# Reshaping a minibinder against a Magnetospirillum thiol-disulfide isomerase

The target is a thiol-disulfide isomerase from Magnetospirillum, or possibly one domain of it: MILDRRTLLAGGLALAARPAWAVRVAQGLFVTEPARPLPDIDIRDNQNQPAGVSTWKGKPTLVNLWASWCLPCVAELPALDRLKPIIEPEGLRVVALCLDRSGAVGAVNTYARLGIKNLAVSVDYRRQAGESFGAAVLPTTLLLDSQGREVARFVGGAAWDGPESLALLRALIAGKPVTADMAPPLVRPTSNP

The starting design is an 86-residue minibinder: MREIEMKPEDLEGLTKAEIIRKLKEEHPELFEKKEEDDVVYINIYILNEDGDILTSIELESNEEDYNGKYSFDYPEELKLLIKRVE

Predicted complex (target, then binder):
Amino acid sequence: MILDRRTLLAGGLALAARPAWAVRVAQGLFVTEPARPLPDIDIRDNQNQPAGVSTWKGKPTLVNLWASWCLPCVAELPALDRLKPIIEPEGLRVVALCLDRSGAVGAVNTYARLGIKNLAVSVDYRRQAGESFGAAVLPTTLLLDSQGREVARFVGGAAWDGPESLALLRALIAGKPVTADMAPPLVRPTSNP
Amino acid sequence: MREIEMKPEDLEGLTKAEIIRKLKEEHPELFEKKEEDDVVYINIYILNEDGDILTSIELESNEEDYNGKYSFDYPEELKLLIKRVE
Repeated sequence: MILDRRTLLAGGLALAARPAWAVRVAQGLFVTEPARPLPDIDIRDNQNQPAGVSTWKGKPTLVNLWASWCLPCVAELPALDRLKPIIEPEGLRVVALCLDRSGAVGAVNTYARLGIKNLAVSVDYRRQAGESFGAAVLPTTLLLDSQGREVARFVGGAAWDGPESLALLRALIAGKPVTADMAPPLVRPTSNP
Repeated sequence: MREIEMKPEDLEGLTKAEIIRKLKEEHPELFEKKEEDDVVYINIYILNEDGDILTSIELESNEEDYNGKYSFDYPEELKLLIKRVE
């Protein structure tokens, strides 16, 4: 292991504040190497049936973490809804995982307000996803391989049905490595506190 | 609804629990409770200079100190808008 001299010259206190356990509040596409297995936490569908990590194996999966109070999350849901019928026949599963404290109620109400037609309801039933998936910041979208392992994540809003997103997702379907230069453009909602 | 404006520098390097302690010390009005055991939820909205909300963080008043330290790494100038949710 070659030690980075810049790190050593930054001082002892700065070194202690920088480690791999930092919670990074940043936007963009982040590659996960090696691919990371996810804990099988208690995720349920609208029928209260198991809909978690064990159901995400067999093909690559996009898992979008969102909440009804998260404005940039809500702003990207229509693009995810349009994405689903495009990309699922090509072999990628689309999951929109709601983190609302109200459970499925928040997702159902949000879907109705936005006219969502294709996305299923999935709920982090015990409010475990933030800690268990290391997702402190919303929106966060996990990109999983066919074994259910995280190979990348995208933090922030994206035009998920746009050409850059489709290219990224098609690379994932083809089993190609995800690289940072595949990032879709960030999409920003207007302020509404 | 009371809004608190801060800079990323004010929270840089803190854990969730340390952020909650800082907010309780500096802005105790955010944590007023009807019942002793009520949990207060705080949203931290990350805004750019134009006022667009880029991302959000939710914290609980009873956060425990086993999460990592927050680091803010955006290519543009940010401000934080902190609100009580419940």

The binder meets the site with two strands. Its strand 4 forms backbone hydrogen bonds with target V23 and V25, while its strand 3 does the same with target L138. Around them lie the target's W69, P72 and V137, along with several arginines, including R101, R127 and R188.

All structures and binding outcomes here are computed; none is measured. Each round alters the best design so far, called the reference, and is compared with it. Changes are always to the binder.

## Round 1: What does a hydroxyl do at position 72?

F72→Y adds a hydroxyl to a loop phenylalanine that rests against target V25.

Result: Predicted binding is much weaker, and the starting design remains the reference. The binder can no longer be placed reliably on the target, so there are no new contacts to inspect. The ring may occupy a snug, nonpolar space that cannot take a hydroxyl.

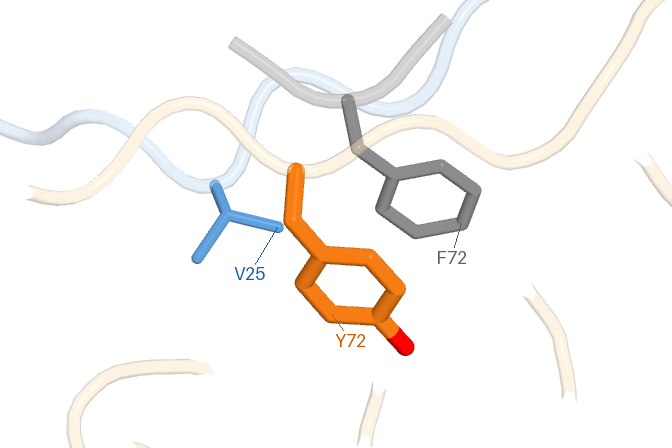
F72→Y beside target V25, with the old side chain in gray, the new one in orange and the target in blue. Each close-up shows one of several predicted models, with close polar atoms joined by dashes; only those that persist from model to model count as bonds in the text.

## Round 2: How does tryptophan fare at position 54?

L54→W enlarges a strand 3 leucine that touches target Q27 and R188.

Result: The variant comes out behind in the prediction and is dropped. The tryptophan keeps both neighbours and reaches target L186, but binder E58 loses its salt bridges to target R101 and R127, and binder I57 leaves target V25. Fitting in the large ring probably disturbs the rest of the strand.

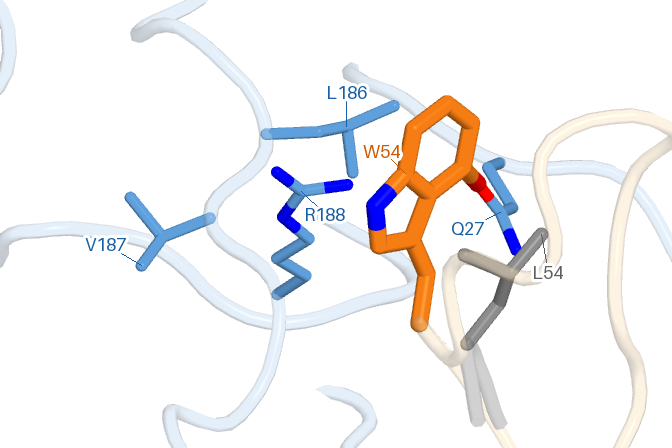
L54→W with target Q27, L186, V187 and R188.

## Round 3: What happens with asparagine at position 56?

S56→N puts a larger polar side chain on the residue whose backbone pairs with target L138.

Result: Predicted affinity decreases, so serine stays. The asparagine preserves the backbone bond and touches target C70 and P72, while binder T55 loses contact with target Q27 and V137. An amide may be too bulky or too polar for this largely nonpolar spot.

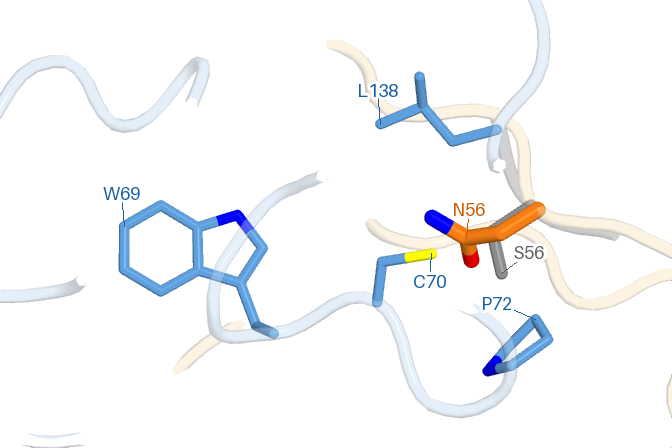
S56→N among target W69, C70, P72 and L138.

## Round 4: What does a side chain do at position 68?

G68→K replaces a strand 4 glycine that only grazes target W21 and V23.

Result: The change is expected to reduce affinity and is not kept. The lysine lies against target V23, and contacts appear elsewhere, including a salt bridge from binder D73 to target R18. These gains do not explain the decline.

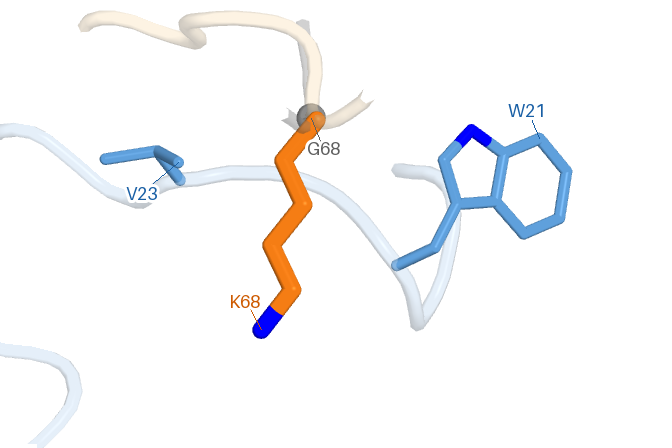
G68→K near target W21 and V23.

## Round 5: What comes of changing positions 3 and 48?

E3→D/N48→W shortens a glutamate with no lasting target contact and enlarges a strand 2 asparagine that brushes target R188.

Result: The modelled interface deteriorates, and both changes are discarded. Binder W48 lies against target R188, which also gains a salt bridge from binder D50, while binder D3 stays unengaged. However, binder T55 and I57 lose contact with target Q27 and V25, respectively. Central packing may have been traded for contacts at the edge, though neither change is tested alone.

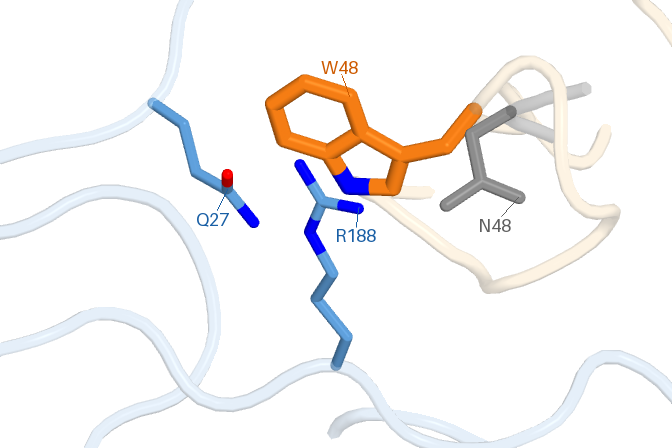
N48→W with target Q27 and R188.

## Round 6: How does alanine compare at position 72?

F72→A removes the ring that sits against target V25, leaving a methyl group.

Result: Predicted affinity decreases sharply, and phenylalanine stays. No dependable bound arrangement emerges. Alanine probably leaves empty a space that the ring fills, either against the target or within the binder's own loop.

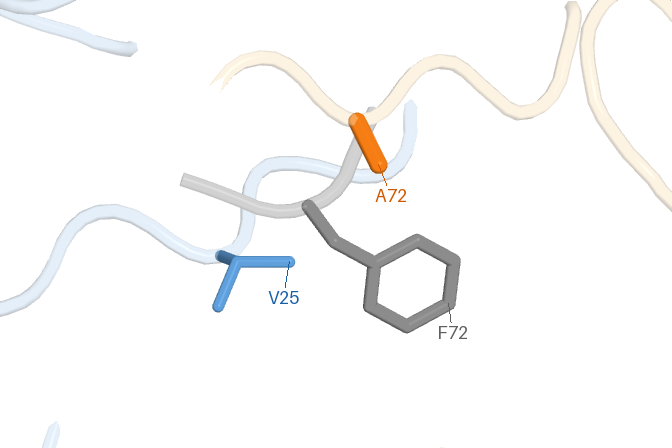
F72→A next to target V25.

## Round 7: What do proline at 68 and methionine at 72 do together?

G68→P/F72→M replaces the glycine that skims target W21 and V23, and swaps the ring on target V25 for a flexible, nonpolar chain.

Result: The pair comes out far behind in the prediction and is dropped. Again, the binder's placement is uncertain. Proline lacks a backbone NH and could disrupt strand 4, while methionine may not reproduce the flat ring's fit. Either or both could be responsible.

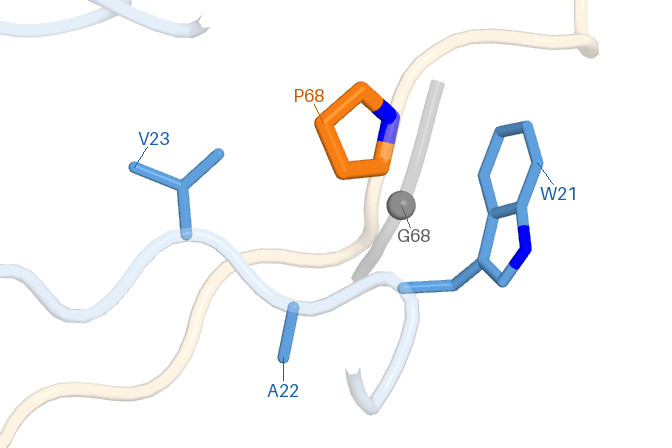
G68→P alongside target W21, A22 and V23.

## Round 8: What happens with alanine at position 56?

S56→A removes the hydroxyl from the serine whose backbone bonds to target L138.

Result: Predicted binding is stronger, and this design becomes the reference. The alanine retains the backbone bond and touches target W69, although binder Y41 loses its hydrogen bond to target R101. Together with round 3, this suggests a preference for a small, nonpolar side chain. Burying a polar group is costly when nothing replaces its bonds to water.

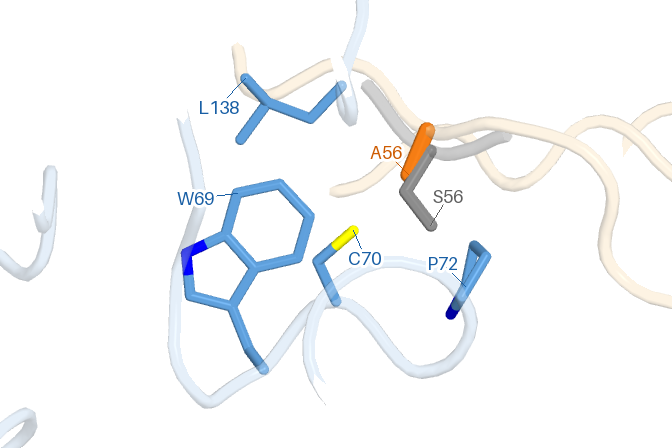
S56→A among target W69, C70, P72 and L138.

## Round 9: What follows from trimming position 70?

Y70→A takes the ring off a strand 4 tyrosine that lies across target V23 and V25.

Result: The modelled interface deteriorates badly, so tyrosine is retained. Alanine reaches only target V23, and the binder shifts. Backbone hydrogen bonds disappear between binder K69 and target W21, and between binder D73 and target V25. The ring likely braces this whole stretch against the target.

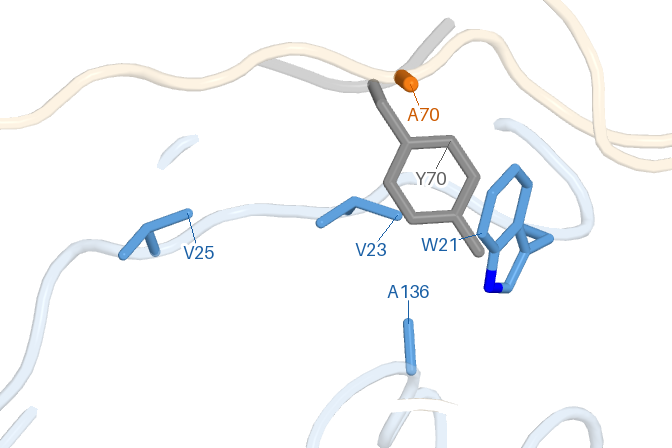
Y70→A with target W21, V23, V25 and A136.

## Round 10: How does strand 3 respond to two nonpolar swaps?

L54→A/I57→L shortens the leucine touching target Q27 and moves the branch point of the side chain on target V137.

Result: Predicted affinity is essentially unchanged, and the reference stands. Binder A54 makes only glancing contacts, while binder L57 still meets target V137. Unless the two effects cancel, position 54 does not need leucine's bulk and position 57 accepts another nonpolar shape.

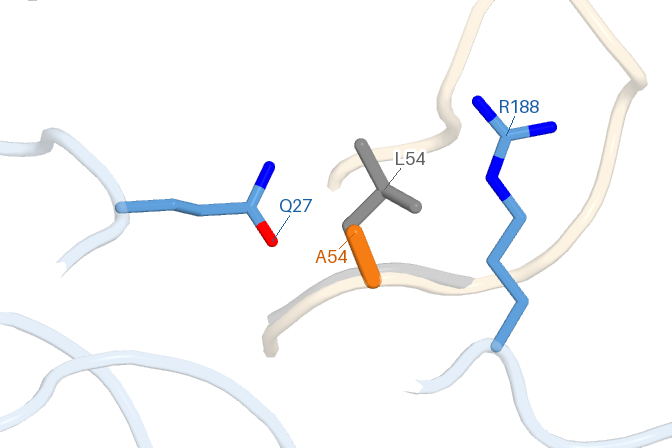
L54→A near target Q27 and R188.

## Round 11: How does isoleucine fare at position 45?

Y45→I replaces a strand 2 tyrosine that, in the reference, hydrogen bonds to the backbone of target W69.

Result: The change is expected to reduce affinity greatly and is set aside. Isoleucine makes no consistent target contact, and binder L54 and K69 lose their links to target Q27 and W21, respectively. Tyrosine seems to supply both the reach and the hydroxyl needed to bridge this gap.

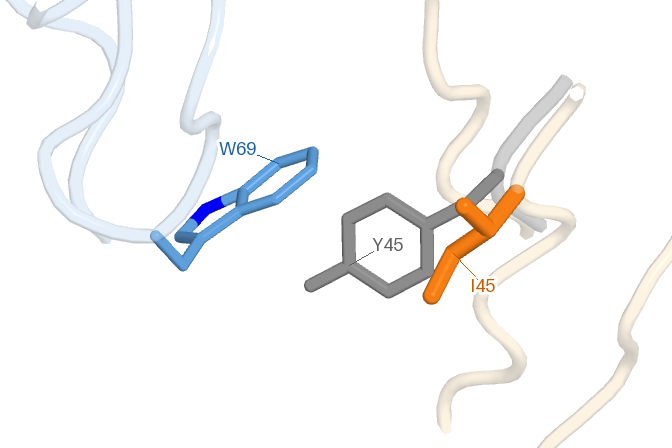
Y45→I near target W69.

## Round 12: What do serine at 54 and valine at 73 do together?

L54→S/D73→V makes the residue beside target Q27 polar and removes the charge from a loop residue whose backbone pairs with target V25.

Result: Predicted binding is weaker, and neither change carries forward. The serine hydrogen bonds to target Q27 and the valine keeps the backbone bond, so the contacts offer no clear explanation. Binder D73 forms a salt bridge with target R24 in the starting design, so its charge may matter, but this round cannot isolate it.

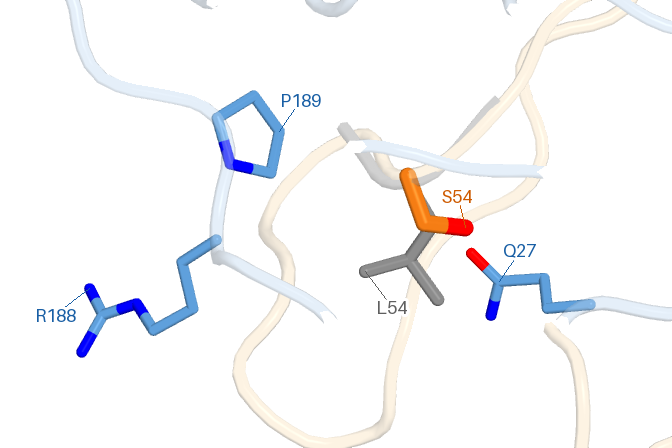
L54→S with target Q27, R188 and P189.

## Round 13: What comes of changing neighbours 57 and 58?

I57→V/E58→Q trims the side chain on target V137 and neutralizes a glutamate that touches target W69 and forms a salt bridge with target R101.

Result: The modelled interface improves, and both changes join S56→A in the reference. The valine still meets target V137 and the glutamine still meets target W69. The salt bridge goes, as do the contacts of binder K69 with target W21 and binder Y74 with target V25, so the contacts do not account for the gain. A neutral amide may be cheaper to bury beside tryptophan, but the credit belongs to the pair.

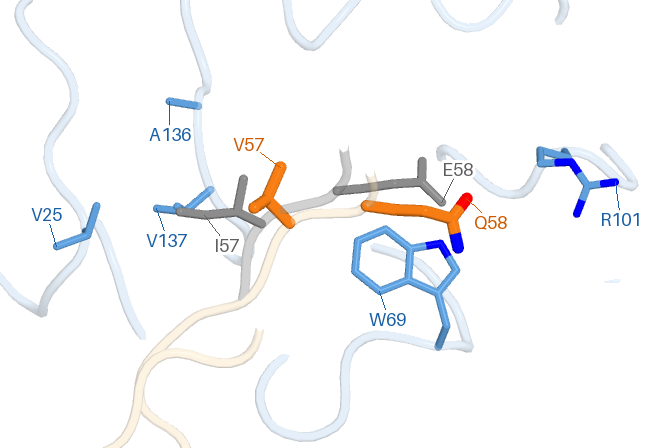
I57→V/E58→Q with target V25, W69, R101, A136 and V137.

## Round 14: What does a charge do at position 57?

V57→E puts glutamate in place of the valine resting on target V137.

Result: Predicted affinity decreases steeply, and valine stays. The glutamate touches target A136 and V137, while binder Y70 loses both its packing against target A136 and its hydrogen bond to that residue's backbone. A carboxylate probably fits poorly on this nonpolar patch and may also displace the tyrosine.

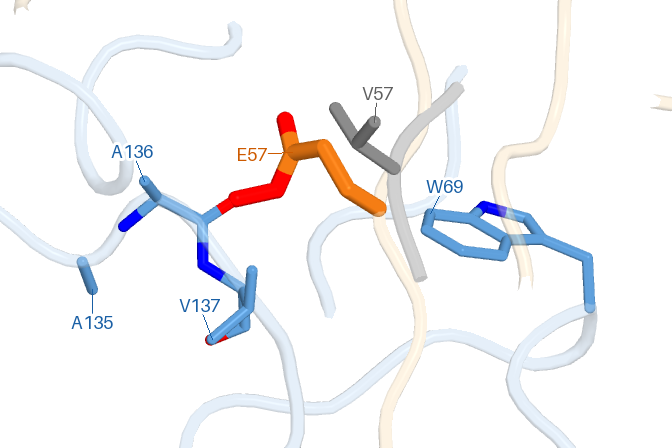
V57→E with target W69, A135, A136 and V137.

## Round 15: How does an aromatic ring fare at position 53?

I53→Y enlarges a loop isoleucine that touches target P72.

Result: The variant comes out ahead in the prediction and becomes the reference. The tyrosine spans target L71, P72 and P189, and binder Y45 now also reaches target L71. Aromatic faces sit well against proline rings, so broader nonpolar contact is a likely reason.

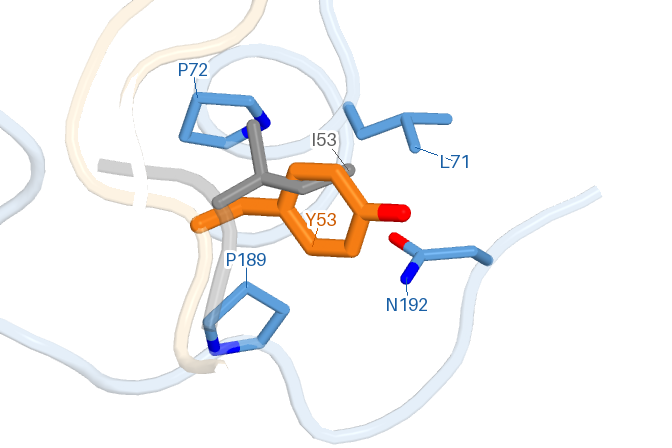
I53→Y with target L71, P72, P189 and N192.

## Round 16: What happens when tyrosines 41 and 53 are replaced?

Y41→E/Y53→L puts an acid in place of the ring lying against target R101, and leucine in place of the ring spanning target L71, P72 and P189.

Result: Predicted binding is far weaker, and the reference is unchanged. The leucine holds only target L71, and the glutamate hardly reaches target R101. That arginine gains a salt bridge from binder E60 but loses a hydrogen bond from binder Q58. Lost aromatic packing is a plausible cause, although each position's share is unknown.

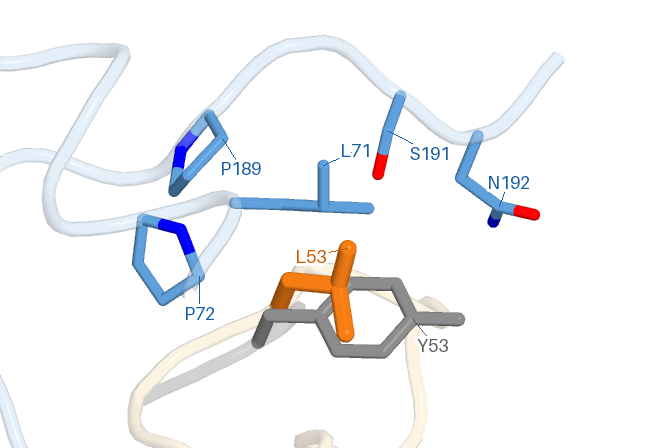
Y53→L with target L71, P72, P189, S191 and N192.

## The final design

The best design overall comes from round 15 and carries I53→Y/S56→A/I57→V/E58→Q: MREIEMKPEDLEGLTKAEIIRKLKEEHPELFEKKEEDDVVYINIYILNEDGDYLTAVQLESNEEDYNGKYSFDYPEELKLLIKRVE

Its predicted binding is much stronger than that of the starting design, and its interface is modelled with confidence. All four changes lie in strand 3 or the loop just before it.

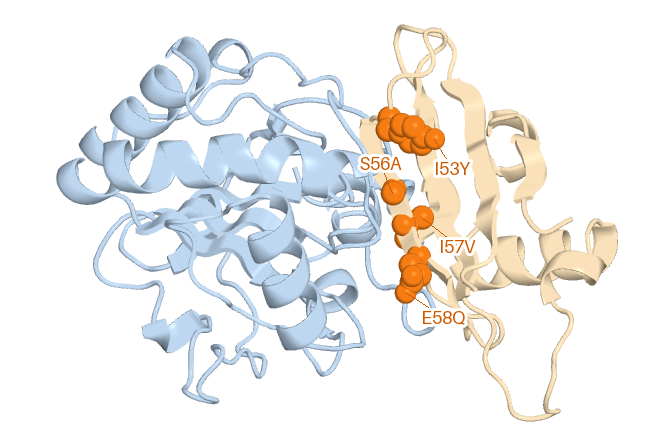
The whole final complex, with the target in pale blue, the binder in pale orange and the side chains that differ from the start as orange spheres.

## What this target wants from a binder

The predictions favor backbone pairing with target V23, V25 and L138, supported by aromatic side chains. Binder F72 and Y70 cover target V25, Y45 reaches the backbone of target W69, and Y53 spreads over target L71, P72 and P189. Binder position 72 looks especially selective, since even tyrosine fares poorly there.

Along binder strand 3, the predictions favor compact, uncharged residues: alanine at 56 and a branched, nonpolar side chain at 57 against target V137. Glutamine at 58, tested only alongside valine at 57, touches target W69 and hydrogen bonds to target R101 in the final model. The salt bridges lie farther out, from binder D52, E60 and D73 to target R188, R127 and R24, respectively.

The predictions argue against removing the binder's interface rings, and against tryptophan at 54, asparagine at 56, glutamate at 57 or lysine at 68. Each of those four makes new contacts yet lowers predicted affinity, so a side chain is best judged by its effect on the whole interface.